Student: Here is the target, the Streptomyces sporulation and cell division protein SsgA: MTEPPDVEALRVPTTAFVMLARDDGAMVAAELVYRPQDCLAVGVALLGPGGTKVVWTFAWELLARGLMGPAGDGDIIVRPAPGPVAGVEVALVAPSVAALRLPACDVATIVRRIRARDGVDEHRIAPALDRELAAITNSV

And the starting nanobody: QLQLVESGGGLVQAGGSMRLSCAASGSTSGYVMGWHRQAPGKQRELVAAIRGSLIAHDDSVKGRFTISRDNTKNTVYLQMNSLKVEDTAVYYCARLENPLAPPDYWGQGTQVTVSS

The predicted pose of the binder on its target:
Amino acid sequence: MTEPPDVEALRVPTTAFVMLARDDGAMVAAELVYRPQDCLAVGVALLGPGGTKVVWTFAWELLARGLMGPAGDGDIIVRPAPGPVAGVEVALVAPSVAALRLPACDVATIVRRIRARDGVDEHRIAPALDRELAAITNSV
Amino acid sequence: QLQLVESGGGLVQAGGSMRLSCAASGSTSGYVMGWHRQAPGKQRELVAAIRGSLIAHDDSVKGRFTISRDNTKNTVYLQMNSLKVEDTAVYYCARLENPLAPPDYWGQGTQVTVSS
């Protein structure tokens, strides 16, 4: 039996670069998924070895913070990943050597859609204020 | 030298629930812990894995199975709900470097049988 259709889920198709060792990586089709019933989390669904579909689930706010600078929770670190196309890297903390690199535009898209579900939200201004304060301290 | 011992398997009717436990003989901090299963005539496949806030799972068990762990007891759990006959398998506890890597330690396995 399949799950019922998830009419409230937010889905953003994307492509992930999956790095399982320092020299071993591959581009795979992926999807960023947010479900209101698991409202603190986001999933990155990707093809695993042998064609198995594996979903990485972690806090969505790590993606939001990781667009702007390193953000972590002791087990994963999310950070901007520079390159020809701006990206976001989701990496396991050592001793693991595994990471996903996602296009920054797709990450920004799902983060904006998640934030928009709360409507107008004054506490969503805090990251912009933090950026302004950082700019002031760095301009001297 | 890490040893993993599963418990909690057995017979359950379809639609039922079951909780598996895996006791580790030493600390598993800093590692991904997971459950794999092997149905008759099939290869072992990942069911779910956990490292702190990161959870990885096979898409087929989403919403039905929940992995958790208690690092103070070196124990990993798999709560299985809405069981189906196709969930019948030997379930193995495992330690992994990452959710897509083959495990470097396995338990002996515990049989789960789901009857119609």
């Amino acid at each position: 039996m399949t799950e019922p259709p998830d009419v409230e889920a937010l889905r953003v198709p994307t492509t992930a670069f999956v790095m399982l060792a320092r020299d071993d990586g591959a581009m795979v089709a992926a999807e960023l998924v947010y479900r209101p019933q698991d409202c603190l989390a986001v999933g990155v669904a990707l093809l695993g070895p042998g064609g198995t579909k594996v979903v990485w689930t972690f806090a969505w706010e790590l993606l939001a913070r990781g667009l702007m600078g390193p953000a972590g929770d002791g087990d994963i670190i999310v950070r901007p990943a520079p390159g020809p196309v701006a990206g976001v890297e989701v990496a396991l903390v050592a001793p693991s050597v595994a990471a996903l690199r996602l296009p920054a535009c797709d990450v920004a898209t799902i983060v904006r859609r998640i934030r928009a579900r709360d409507g107008v939200d004054e506490h969503r201004i805090a990251p912009a204020l933090d950026r302004e304060l950082a700019a002031i301290t760095n301009s001297v | 030298q890490l040893q993993l011992v599963e418990s909690g398997g057995g017979l359950v009717q379809a639609g039922g629930s079951m909780r598996l436990s895996c006791a580790a003989s030493g600390s598993t901090s800093g590692y991904v812990m997971g459950w794999h299963r092997q149905a008759p005539g099939k290869q072992r496949e990942l069911v779910a894995a956990i490292r702190g806030s990161l959870i990885a799972h096979d898409d087929s068990v989403k919403g039905r199975f929940t992995i958790s762990r208690d690092n103070t007891k070196n124990t990993v759990y798999l709560q299985m709900n809405s069981l189906k006959v196709e969930d019948t398998a030997v379930y193995y506890c495992a330690r992994l470097e990452n959710p897509l890597a083959p495990p470097d330690y396995w338990g002996q396995g515990t049989q789960v049988t789901v009857s119609s």

Where do they meet?

Tutor: Binder CDR2 pairs with a target strand around Val55 and Thr57, while CDR3 lies against target Trp56 and nearby loops. Numbering is sequential along each chain, not an antibody scheme. All structures here are model-generated, and binding effects are computed from them rather than measured.

Student: Binder Asn98 rests against target Ala98. What does N98D do?

Tutor: It is expected to hurt. Asp98 still touches that alanine, but binder Leu54 loses contact with target Phe58. The local contacts offer no clear explanation.

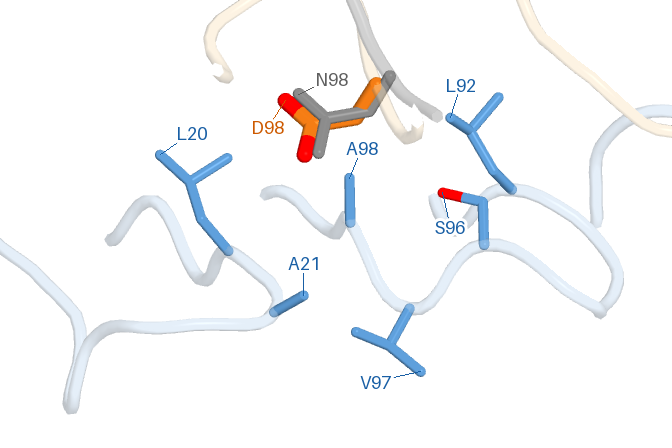
N98D near target Ser96 and Ala98, with the old side chain gray, the new one orange and target residues blue. In every panel, a dashed line is a polar contact in that particular model; only those that persist from model to model count as bonds in the text.

Student: Binder Leu54 nestles among target Trp56, Phe58, Ile76 and Leu92. What about L54N?

Tutor: The calculation strongly disfavors it. No reliable pose emerges, probably because a polar amide suits this hydrophobic pocket poorly.

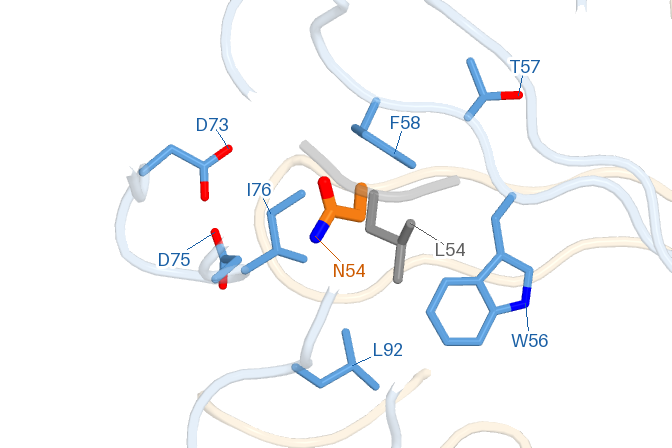
L54N overlaid on the parent's pose, among target Trp56, Phe58, Ile76 and Leu92.

Student: And G30L with R51Y? Binder Gly30 grazes target Pro95 and Ser96. Binder Arg51 forms a salt bridge with target Asp75 and hydrogen bonds to target Ser96 and the Val93 and Ala94 backbone.

Tutor: This candidate is a far poorer predicted binder, with no dependable placement. Losing arginine's polar network is a plausible cause, though the two replacements cannot be separated.

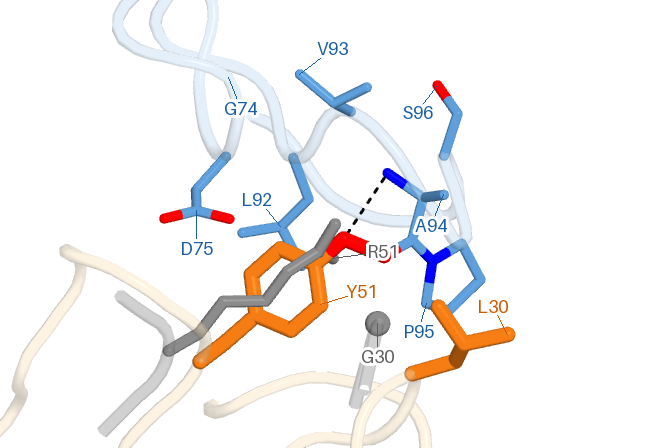
R51Y and G30L near target Asp75, Val93, Pro95 and Ser96.

Student: Binder His57 lies against target Val55, and their backbones hydrogen-bond. How does H57Q fare?

Tutor: It is predicted to boost binding and enters the parent sequence. Gln57 keeps the backbone bond but loses the packing, so contacts don't explain the gain. A flexible polar side chain may suit this strand edge.

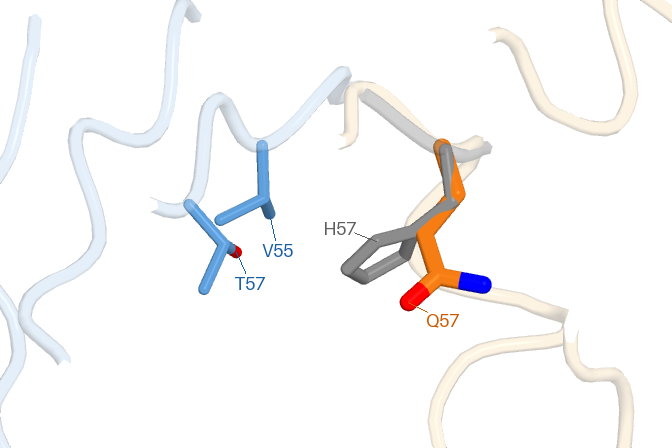
H57Q beside target Val55 and Thr57.

Student: Binder Glu97 hydrogen-bonds through its backbone to target Ser96. What happens with E97L?

Tutor: The calculation favors it, so it joins H57Q in the parent sequence. The backbone bond persists, and binder Leu100 now reaches target Trp56. An uncharged side chain may sit more comfortably beside this largely nonpolar target loop.

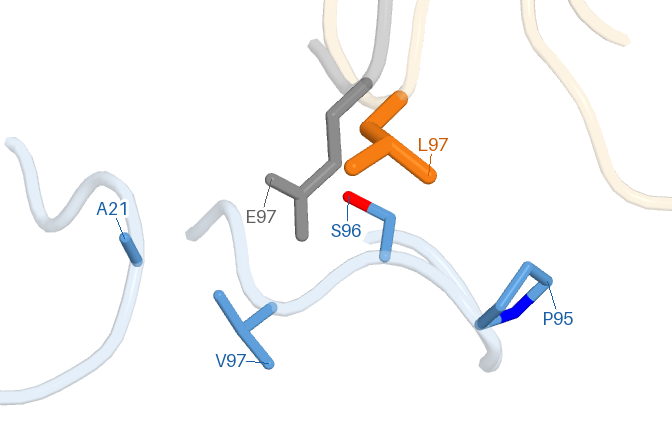
E97L near target Pro95, Ser96 and Val97.

Student: What about Q57L, where binder Gln57 pairs backbones with target Val55?

Tutor: It is predicted to diminish binding sharply, leaving no trustworthy pose. Since histidine and glutamine are both accommodated, side-chain polarity may matter here.

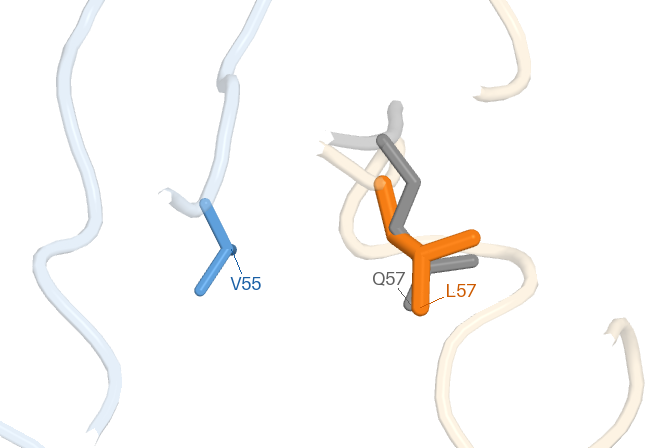
Q57L beside target Val55.

Student: Binder Leu100 leans on target Leu20 and Trp56. What does L100E do?

Tutor: It is expected to hurt badly. The nanobody has no convincing placement, likely because burying a carboxylate against hydrophobic residues is costly.

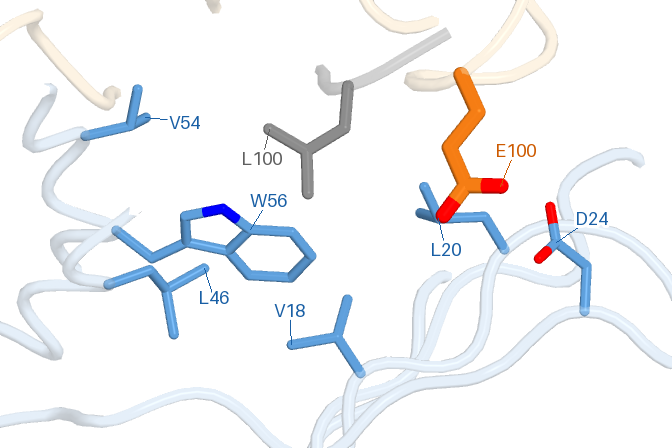
L100E overlaid on the parent's pose, near target Leu20, Leu46 and Trp56.

Student: And L97R, at binder Leu97 with its backbone bond to target Ser96?

Tutor: That candidate is predicted to bind more weakly. The bond survives, and binder Ser53 even adds a backbone hydrogen bond to target Asp75. With leucine preferred over both glutamate and arginine, either charge seems unwelcome.

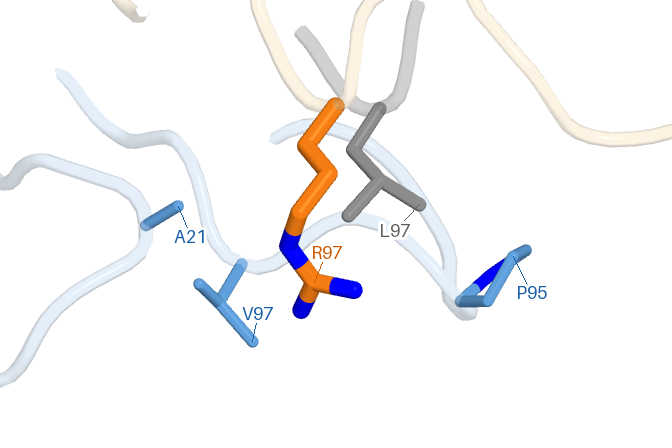
L97R near target Ala21, Pro95 and Val97.

Student: Binder Asn98 still touches target Ala98. How about N98Y?

Tutor: It is heavily disfavored by the calculation. Tyr98 contacts target Leu20 and Ala98, while binder Leu100 trades target Leu20 and Trp56 for Val54. The ring probably crowds that leucine off its patch.

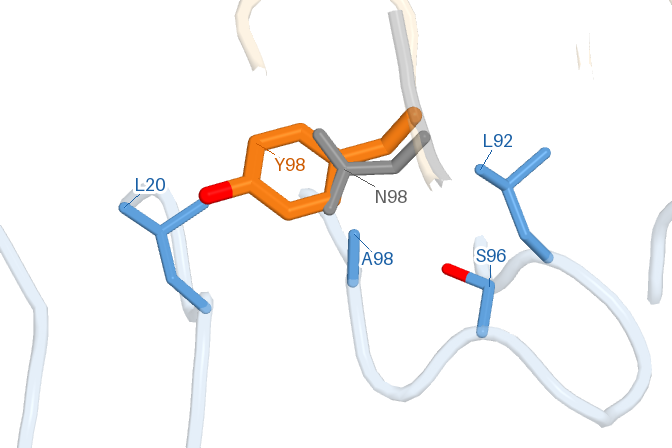
N98Y near target Leu20, Leu92 and Ala98.

Student: Suppose binder Leu100, on target Leu20 and Trp56, takes the replacement L100F?

Tutor: The result is a poorer predicted binder. Phe100 keeps both partners and adds the target's Val18, Leu46 and Leu100. Those contacts don't explain the loss, though the ring may fit awkwardly.

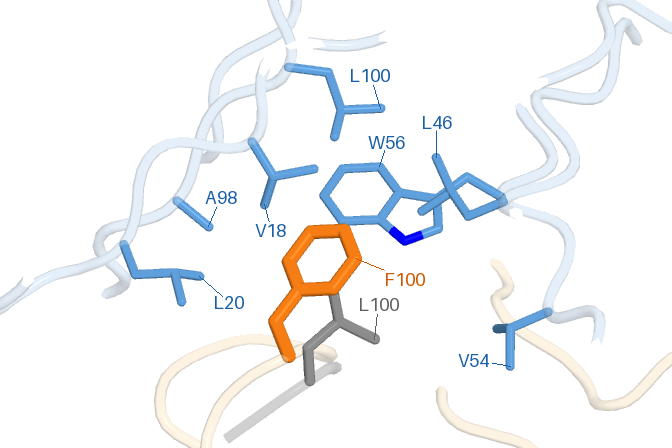
L100F among target Val18, Leu20, Leu46 and Trp56.

Student: And L100W, replacing the same leucine on that patch?

Tutor: Weaker binding than the parent sequence is predicted. Trp100 touches target Val18, Leu20, Leu46 and Trp56. Both aromatics suggest that shape matters more here than contact area.

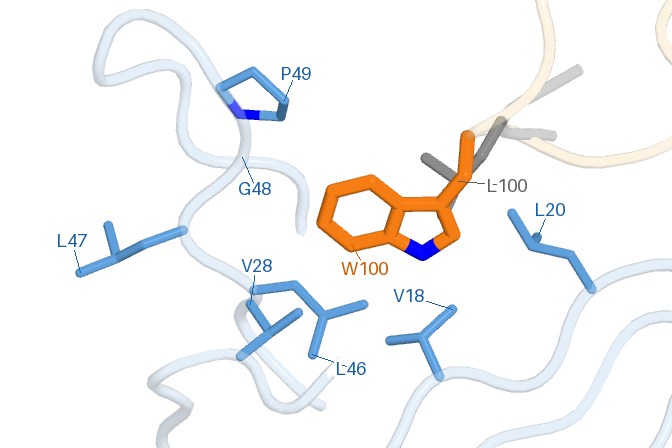
L100W near target Val18, Leu20 and Leu46.

Student: What does N98E do where binder Asn98 meets target Ala98?

Tutor: It is predicted to diminish binding. Glu98 touches target Ala21 and Ala98 and hydrogen-bonds to the Ala21 backbone, but binder Leu100 swaps target Trp56 for Val54. As with tyrosine, the longer side chain may disturb its neighbor.

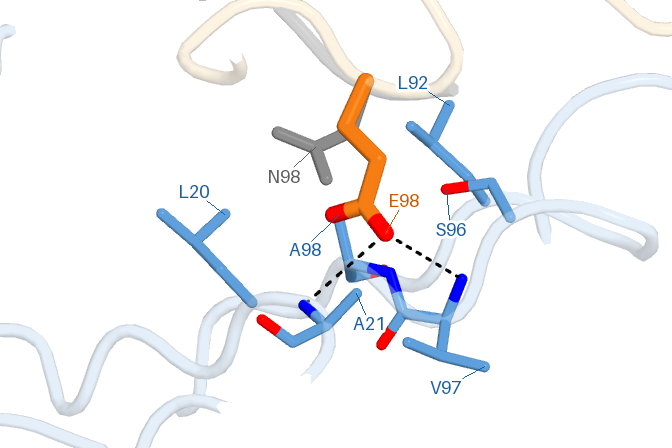
N98E near target Leu20, Ala21 and Ala98.

Student: Consider T28V with R51Q. Binder Thr28 has no consistent target contact, while binder Arg51 engages target Asp75 and the Val93 backbone.

Tutor: The pair is expected to hurt greatly, and no reliable pose forms. Neutral glutamine cannot keep the salt bridge, a likely cause, although T28V may contribute.

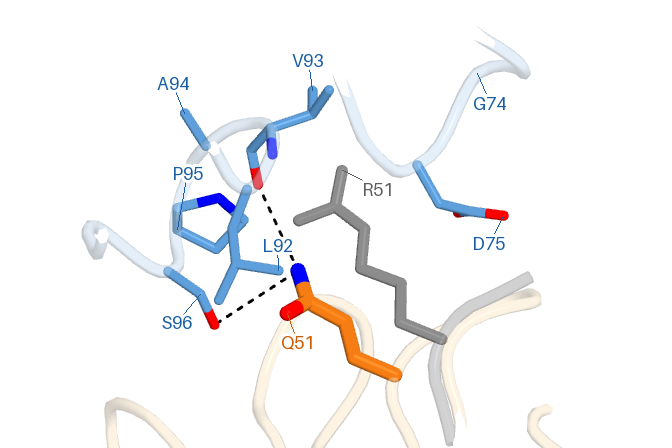
R51Q near target Asp75, Val93 and Ser96.

Student: What about A56I with N98D? Binder Ala56 only brushes target Val54, Val55 and Trp56, and binder Asn98 rests on target Ala98.

Tutor: This candidate is predicted to bind far more tightly and becomes the parent sequence. Ile56 presses against target Trp56. Asp98 touches target Ser96 and Ala98 and hydrogen-bonds to the target backbone at Val97 and Ala98. Binder Leu97 also gains target Pro95, and binder Pro99 gains target Leu92 and Ala98.

Student: Yet N98D alone is disfavored. Does isoleucine deserve the credit?

Tutor: We can't tell, because A56I never appears alone and the parent sequence has changed in between. Isoleucine suits strands and may fill a gap, helping CDR3 settle where a short carboxylate can reach backbone amides.

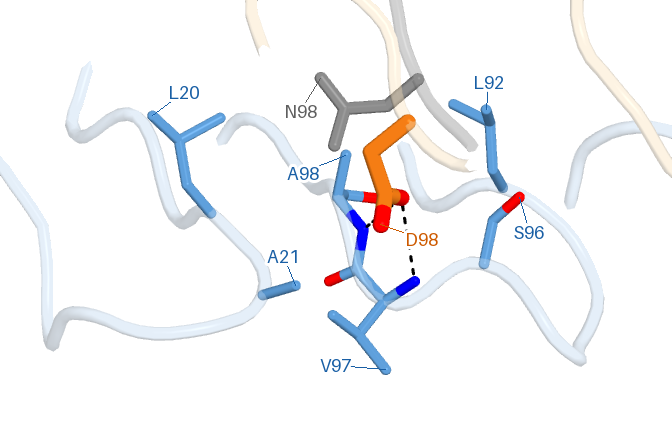
N98D near target Ser96, Val97 and Ala98.

Student: Binder Arg51 now bonds with target Asp75, Ser96 and the Val93 backbone. What does R51Q do alone?

Tutor: The calculation disfavors it, so arginine stays. Gln51 scarcely reaches target Asp75, and binder Asp98 loses its packing against target Ser96. The missing salt bridge and hydrogen bonds probably explain this. A pose does survive here, perhaps supported by the improved surrounding interface.

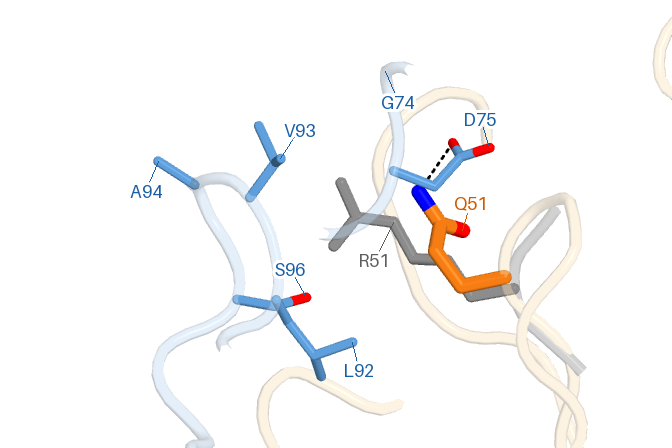
R51Q beside target Asp75, Val93 and Ser96.

Student: Which candidate is best overall?

Tutor: The one carrying A56I, H57Q, E97L and N98D, a far better predicted binder than the start, with a confidently modelled interface: QLQLVESGGGLVQAGGSMRLSCAASGSTSGYVMGWHRQAPGKQRELVAAIRGSLIIQDDSVKGRFTISRDNTKNTVYLQMNSLKVEDTAVYYCARLLDPLAPPDYWGQGTQVTVSS

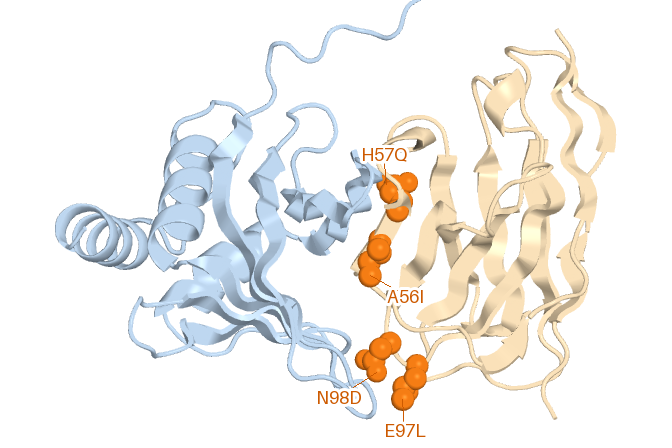
The final complex, with the target pale blue, the binder pale orange and side chains differing from the start as orange spheres.

Student: What does this target want from a binder?

Tutor: The predictions favor strand pairing flanked by fitted hydrophobic side chains. Binder Ile55, Gln57 and Asp59 pair backbones with target Thr57, Val55 and Lys53, with polar glutamine preferred at 57. Binder Leu54 fills the hydrophobic pocket, and Arg51 supplies a positive charge for target Asp75. Binder Ile56 and Asp98 are favored together, one against target Trp56, the other bonding to loop backbone. CDR3 also presents nonpolar Leu97, Pro99 and Leu100.

On the binder, the predictions argue against removing Arg51, a polar residue at 54, leucine at 57, charge at 97 or 100, long or bulky side chains at 98, and aromatics at 100, even when they add contacts.